Researcher: What surface does this nanobody cover on its target, a bacterial acyl carrier protein?

Modeller: A patch of helices and adjoining loops, with exposed hydrophobic side chains among charged ones. The complexes are models, and every binding outcome is a prediction drawn from them.

Researcher: The target sequence is: MDRPTILSNIKQILERQGKAVEQLQEDSQLRDISFRSLDFSELCLRVEEEIGRELNFDAVVLRGIHTVKDVCNFIEKSISLTNRESTTQ

The starting nanobody, numbered sequentially without an antibody scheme, is: QVQLVESGGGLVQAGGSLRLSCAASGYLSNILLMGWYRQAPGKERELVAGIGVEVDRIYYADSVKGRFTISRDNAKNTVYLQMNSLKPEDTAVYYCAALRLNEGITFYWGQGTQVTVSS

Predicted complex (target, then binder):
Amino acid sequence: MDRPTILSNIKQILERQGKAVEQLQEDSQLRDISFRSLDFSELCLRVEEEIGRELNFDAVVLRGIHTVKDVCNFIEKSISLTNRESTTQ
Amino acid sequence: QVQLVESGGGLVQAGGSLRLSCAASGYLSNILLMGWYRQAPGKERELVAGIGVEVDRIYYADSVKGRFTISRDNAKNTVYLQMNSLKPEDTAVYYCAALRLNEGITFYWGQGTQVTVSS
């Protein structure tokens, strides 16, 4: 799943809830767009279904998440790490 | 503010079982995940098992799949980790965790419970 697709999913999840997404940017703060735990869980489930694997909930990476960009980076890093680990397994 | 209290750790022989419990209290709205992380000496804290609070999803580290089972009692705000077929490499301090996304992801940690698996 590439970054444009991740961003599209974030927008769709927010739109489904009637939240404003026209001003969504990568530097948008998650608090300011009301992207909360349920939204993040939904995004993670969609990603995991597409890649057929669980994401890596690395505590250090998760602590750095504050913006839409941070969410995208977490997803991309988790996909990359999962693919490498699956290949070597 | 979330408070987490673990119990159920101890010393066990390889091949044995333990059940960990984590009771949560405080402000429990908007919790992303509750679960267990562990830390062996000189290593980073790693996810062991997690369970989604508002979404039915369970996460396991590959090293524990098929041996450990996470479950949750919603009425008691308690998460359990049944650990079977324990190995010496499972030796670590096990921390209950709760994760919330508000301004960013906040981790709430318990004090940890020692699990020691002898050969």
């Amino acid at each position: 799943m590439d970054r444009p697709t991740i961003l599209s999913n974030i927008k769709q999840i927010l739109e489904r809830q009637g939240k404003a997404v026209e001003q969504l940017q990568e530097d948008s703060q998650l608090r300011d767009i009301s992207f909360r735990s349920l939204d993040f869980s939904e995004l993670c489930l969609r990603v995991e279904e597409e890649i057929g694997r669980e994401l890596n909930f690395d505590a250090v990476v998760l602590r750095g998440i504050h913006t839409v960009k941070d969410v995208c980076n977490f997803i991309e890093k988790s996909i990359s790490l999962t693919n490498r680990e699956s290949t070597t397994q | 503010q979330v408070q987490l209290v673990e119990s159920g750790g101890g010393l066990v022989q390889a091949g044995g079982s333990l059940r960990l419990s984590c009771a949560a209290s405080g402000y429990l709205s908007n919790i992303l995940l509750m679960g267990w992380y562990r830390q062996a000496p000189g290593k980073e804290r790693e996810l062991v098992a997690g369970i989604g609070v508002e979404v039915d999803r369970i996460y396991y580290a590959d090293s524990v799949k098929g041996r450990f089972t996470i479950s949750r009692d919603n009425a008691k705000n308690t998460v359990y980790l049944q650990m079977n077929s324990l190995k010496p490499e499972d030796t670590a301090v096990y921390y209950c965790a709760a994760l919330r996304l508000n301004e960013g992801i906040t981790f709430y940690w318990g004090q940890g419970t020692q699990v020691t698996v002898s050969s």

Each design is compared with its parent, the best so far. Binder N30 in CDR1 hydrogen-bonds to target S37, and binder E54 in CDR2 rests against target L38. How do N30G and E54V together affect the thermodynamic favourability of binding?

Modeller: It is predicted to fall sharply, and no reliable pose emerges. Glycine lacks the hydrogen-bonding amide and valine lacks the charge, so either could be responsible.

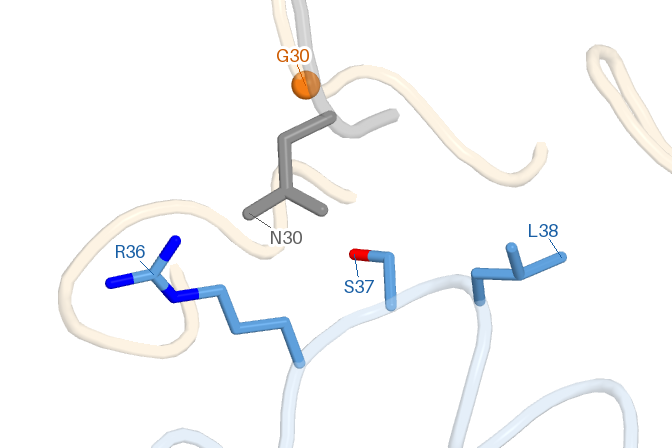
N30G on the parent's pose near target R36, S37 and L38, with old side chains gray, new ones orange and target residues blue. Dashes in these pictures mark polar contacts in a single prediction; the description keeps to bonds found in a majority of the models.

Researcher: Binder I31 in CDR1 only grazes target S37. Is I31P a stronger or weaker binder than the parent?

Modeller: Weaker, by prediction, with an uncertain pose. There is little contact to lose, so proline may be distorting the loop's backbone.

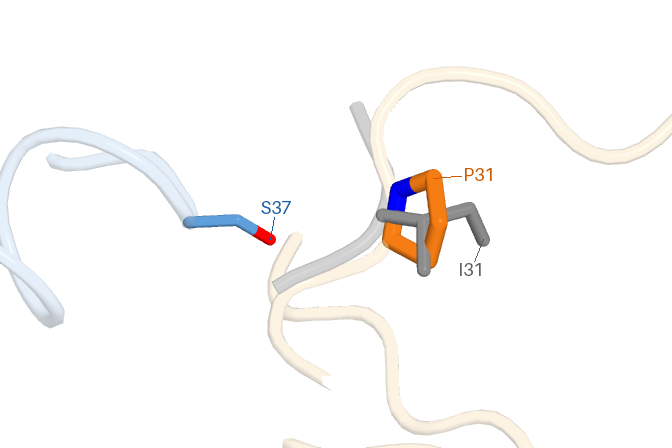
I31P beside target S37.

Researcher: Does E54I alone, at the binder position against target L38, improve or worsen binding?

Modeller: It worsens predicted binding greatly, leaving no dependable pose. A hydrophobic neighbour might seem to suit leucine, but the glutamate's polar end apparently matters more.

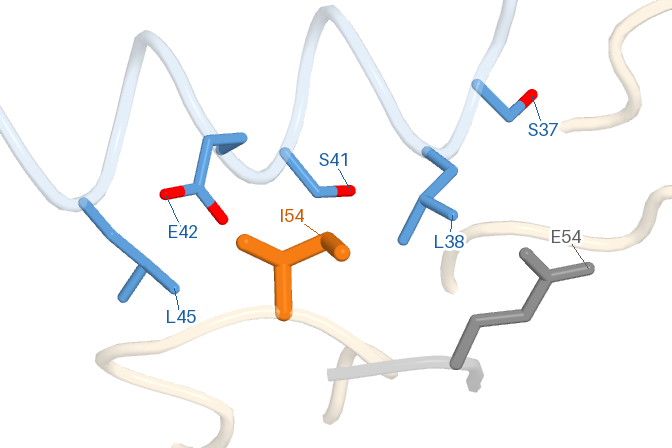
E54I on the parent's pose near target S37, L38 and S41.

Researcher: In the binder's CDR1, N30 bonds to target S37 and L33 lies against target F57. What do N30Q and L33N do to favourability?

Modeller: The computed favourability drops steeply, and the pose is unresolved. Glutamine may overreach the serine, or asparagine may be too polar for the aromatic ring. The pair cannot be separated.

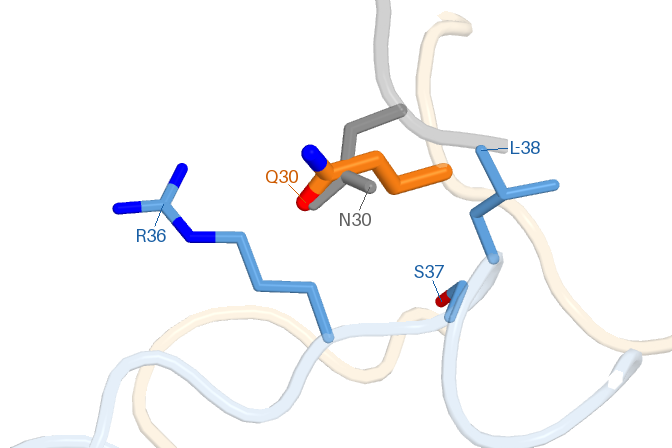
N30Q near target R36, S37 and L38.

Researcher: Is E54M, again replacing the binder glutamate beside target L38, stronger or weaker?

Modeller: Much weaker in the prediction, with no settled pose. Methionine is flexible and unbranched yet fares like isoleucine, which suggests the missing carboxylate is the trouble.

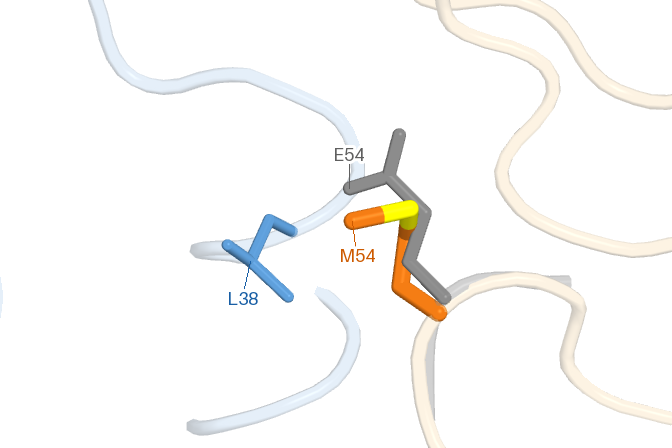
E54M on the parent's pose beside target L38.

Researcher: Binder L101 in CDR3 nestles among target L30, F35, R36, S37 and F40, and its backbone hydrogen-bonds to that serine. Does L101N help or hurt?

Modeller: It is expected to hurt badly, and the binder has no trustworthy placement. Asparagine is close in size, but burying its amide in this largely greasy pocket is probably costly.

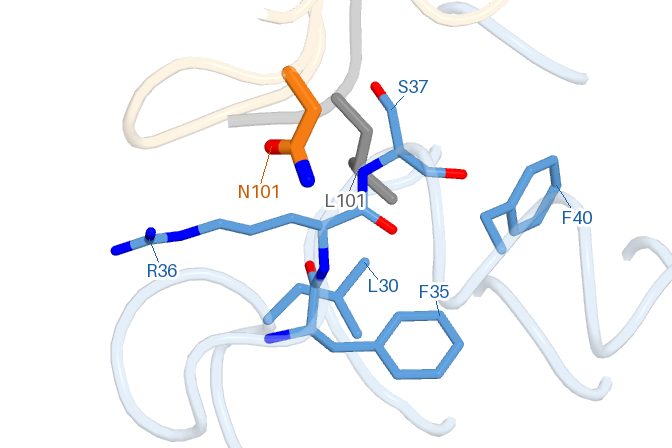
L101N on the parent's pose among target L30, F35, R36, S37 and F40.

Researcher: Further along the binder's CDR3, E103 forms a salt bridge with target R31, and G104 brushes target I65 and H66. How does favourability respond to E103Y with G104I?

Modeller: It goes far down in the model, with no clear pose. Tyrosine cannot make the salt bridge, and isoleucine may crowd a turn that needs glycine. Either could explain it.

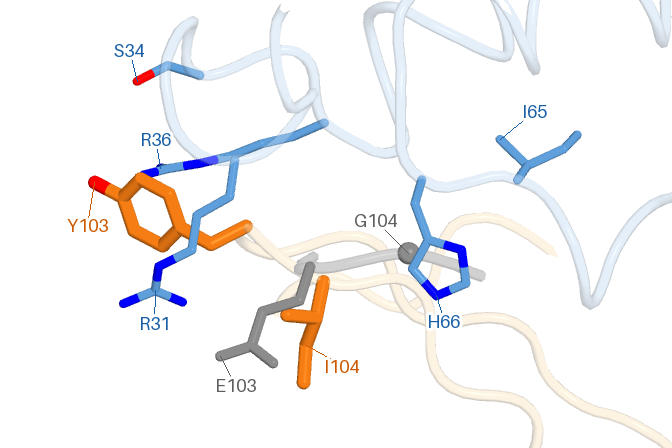
E103Y and G104I on the parent's pose near target R31, I65 and H66.

Researcher: What about E103D, shortening the binder side chain that pairs with target R31: stronger or weaker?

Modeller: Predicted stronger, so it becomes the parent. Aspartate keeps both the contact and the salt bridge, so contacts don't explain the gain. A shorter chain may lose less freedom on binding.

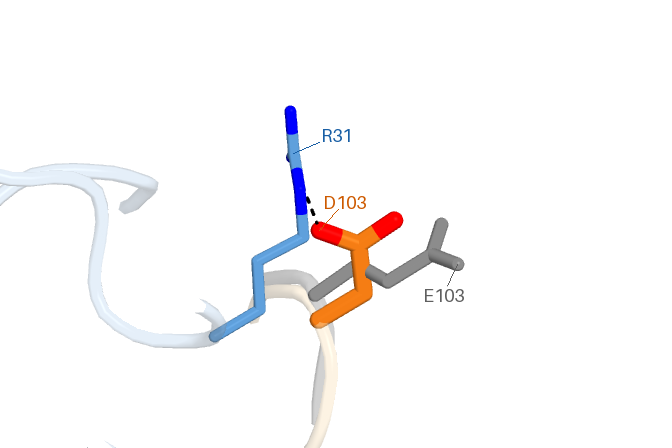
E103D beside target R31.

Researcher: Binder N30 still bonds to target S37, and binder D103 now pairs with target R31. Do N30L and D103Q improve or worsen binding?

Modeller: They worsen modelled binding severely, and no convincing pose remains. Leucine removes side-chain hydrogen bonding and glutamine removes the charge, so neither can be singled out.

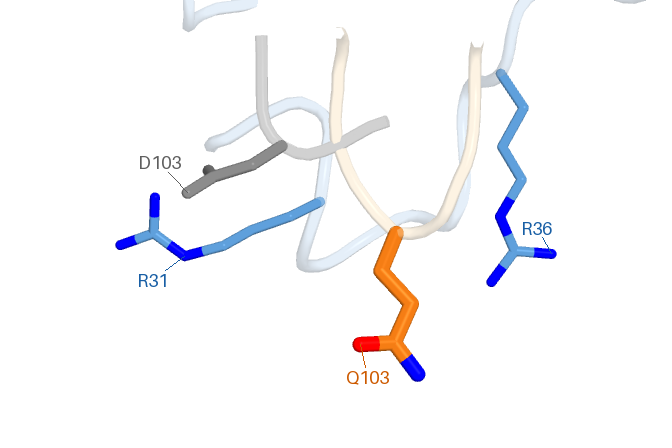
D103Q on the parent's pose near target R31 and R36.

Researcher: In this parent, binder I31 skims target S37, while binder E54 touches target L38 and hydrogen-bonds to its backbone. Where does favourability go with I31L and E54V?

Modeller: Steeply down, the prediction says, and the pose is undetermined. I suspect the valine, which cannot make that bond, since isoleucine and methionine each did badly there. I31L may also contribute.

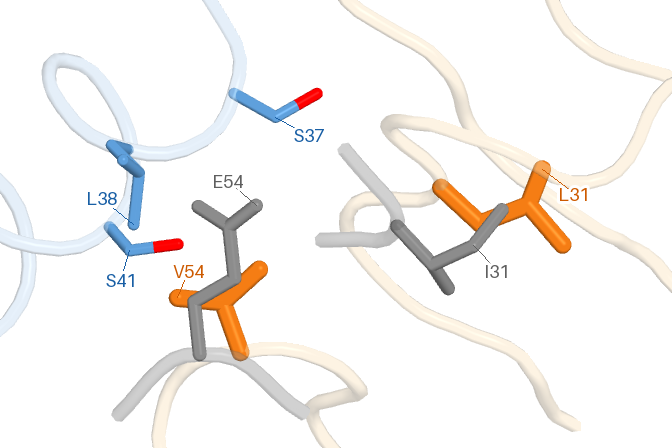
E54V and I31L near target S37, L38 and S41.

Researcher: Binder G52 in CDR2 has no lasting target contact, and binder F107 in CDR3 lies across target A59, L62 and R63. Is a design with G52L and F107D stronger or weaker?

Modeller: Far stronger, as modelled, and both swaps carry forward. Binder L52 reaches target S41 and F57, probably filling empty space, while binder D107 trades hydrophobic contact for a salt bridge with target R63. Either or both may earn the gain.

Elsewhere, binder L99 meets target L62, and binder R57 meets target E54. Target S37 gains a hydrogen bond from the binder's E54 and loses those with binder N30, so those CDR1 bonds appear dispensable here.

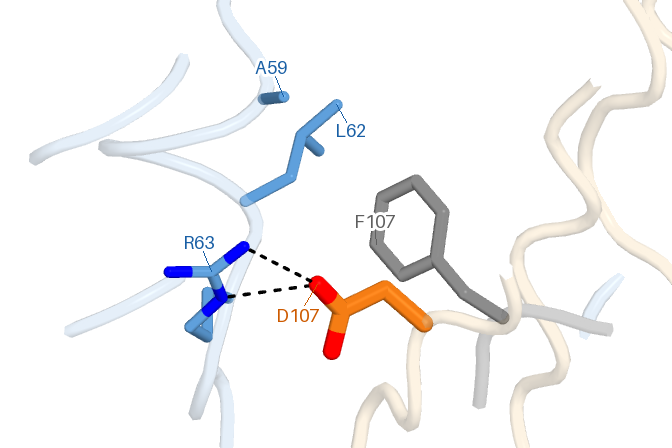
F107D near target A59, L62 and R63.

Researcher: Does I31V, at the binder position that only just reaches target S37, improve or worsen binding?

Modeller: Neither; the prediction looks neutral, and the parent stays. Valine grazes the serine just as lightly, and binder L101 picks up target F35. Unlike proline, valine probably preserves the loop's shape.

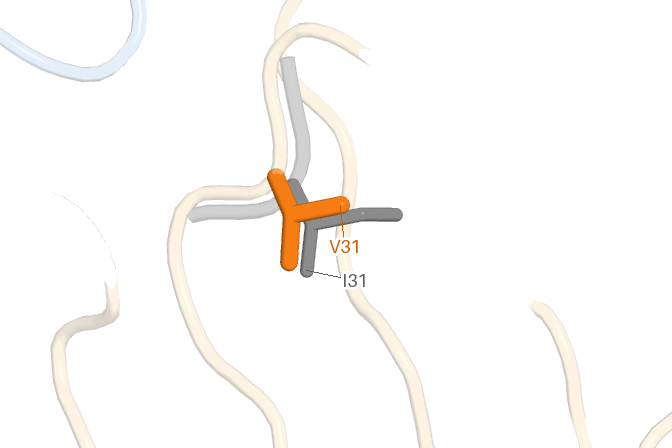
I31V, with no target residue close enough to be drawn.

Researcher: Binder L52 sits against target S41 and F57. How does L52I affect favourability?

Modeller: The computed favourability goes down. Isoleucine keeps target F57 but loses S41. Binder Y37 moves its hydrogen bond from the backbone of target F57 to that of A59, and binder K65 loses its salt bridge with target E54. Branching nearer the backbone seems to fit less well and shift the interface.

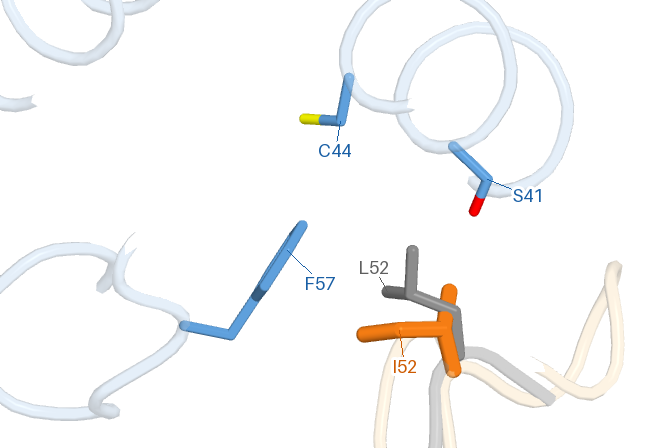
L52I near target S41, C44 and F57.

Researcher: Binder L101 contacts target R36, S37 and F40 in this parent. Is L101F stronger or weaker?

Modeller: Predicted weaker, although the ring keeps those contacts and adds target L30 and F35. More contact need not mean a better fit, and the pocket may suit leucine's size and shape better.

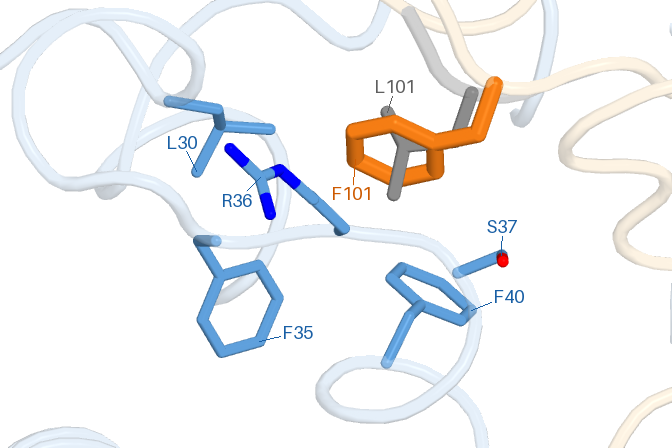
L101F among target L30, F35, R36, S37 and F40.

Researcher: With binder L52 on target S41 and F57, and binder D103 paired with target R31, do L52W and D103R help or hurt?

Modeller: They hurt predicted binding greatly. Binder R103 puts a positive charge next to target R31, where repulsion is likely. Tryptophan adds target C44 and L45, but binder Y59 loses its hold on target E48, perhaps displaced by the bulk. Both swaps are suspect.

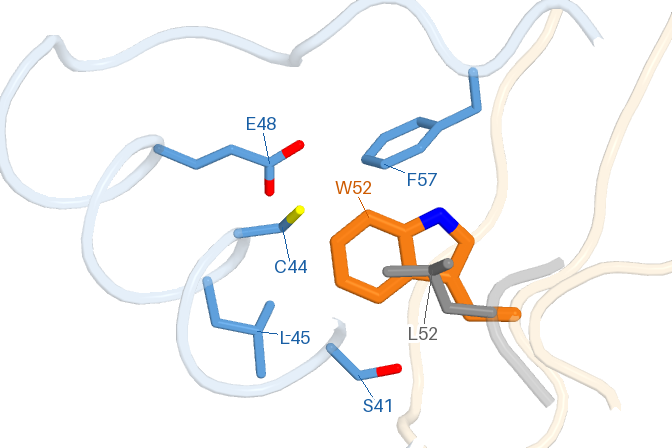
L52W near target S41, C44, L45, E48 and F57.

Researcher: Binder L99 in CDR3 touches target L62. What does L99F do to favourability?

Modeller: It is predicted to rise, and the swap is kept. Phenylalanine spans target A59 and L62, and binder L101 gains target F35. The ring plausibly covers hydrophobic surface left open when binder F107 became aspartate.

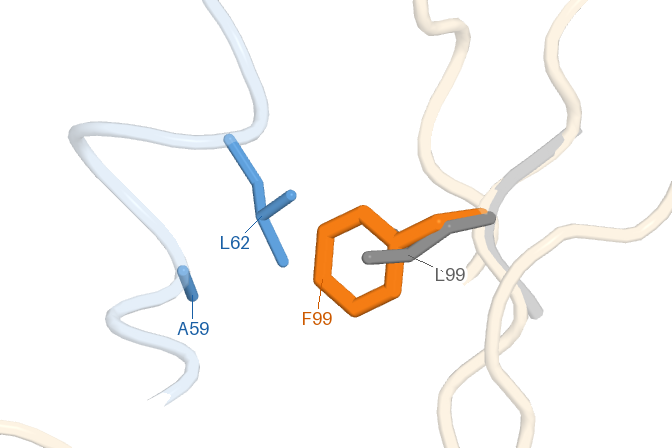
L99F beside target A59 and L62.

Researcher: Which design is best overall?

Modeller: That one, carrying G52L, L99F, E103D and F107D. It is predicted to bind far better than the start, with a confidently modelled interface.

Its sequence is: QVQLVESGGGLVQAGGSLRLSCAASGYLSNILLMGWYRQAPGKERELVAGILVEVDRIYYADSVKGRFTISRDNAKNTVYLQMNSLKPEDTAVYYCAAFRLNDGITDYWGQGTQVTVSS

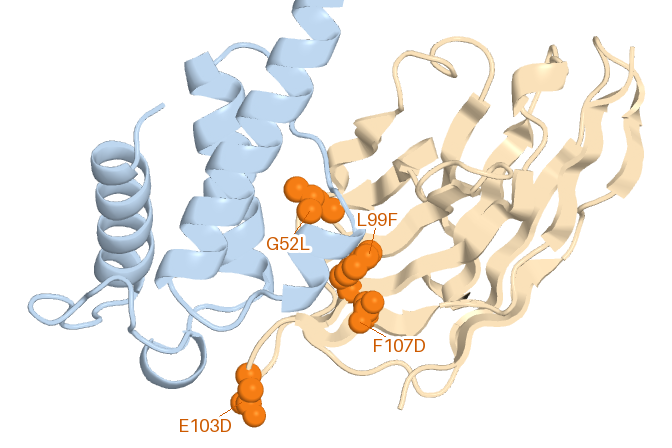
The whole final complex, with the target pale blue, the binder pale orange and side chains that differ from the start as orange spheres.

Researcher: What does this target want from a binder?

Modeller: The predictions favour well-fitted hydrophobic side chains at three binder positions: leucine at 101 by target F35 and F40, leucine at 52 against target S41 and F57, and phenylalanine at 99 over target A59 and L62.

They favour acids around these. Binder E54 hydrogen-bonds to target S37. Binder D103 faces target R31, though the final model shows contact without a salt bridge. Binder D107 pairs with target R63, but its benefit is never separated from that of G52L.

Untested supports include binder R57, Y59 and K65 around target E48 and E54, binder Y37 on the backbone of target F57, and binder I105 against target L62 and I65.

On the binder, the predictions argue against hydrophobic replacements at 54, asparagine or phenylalanine at 101, isoleucine at 52 and proline at 31. They also suggest keeping the negative charge at 103, although every design that removes it carries a second swap.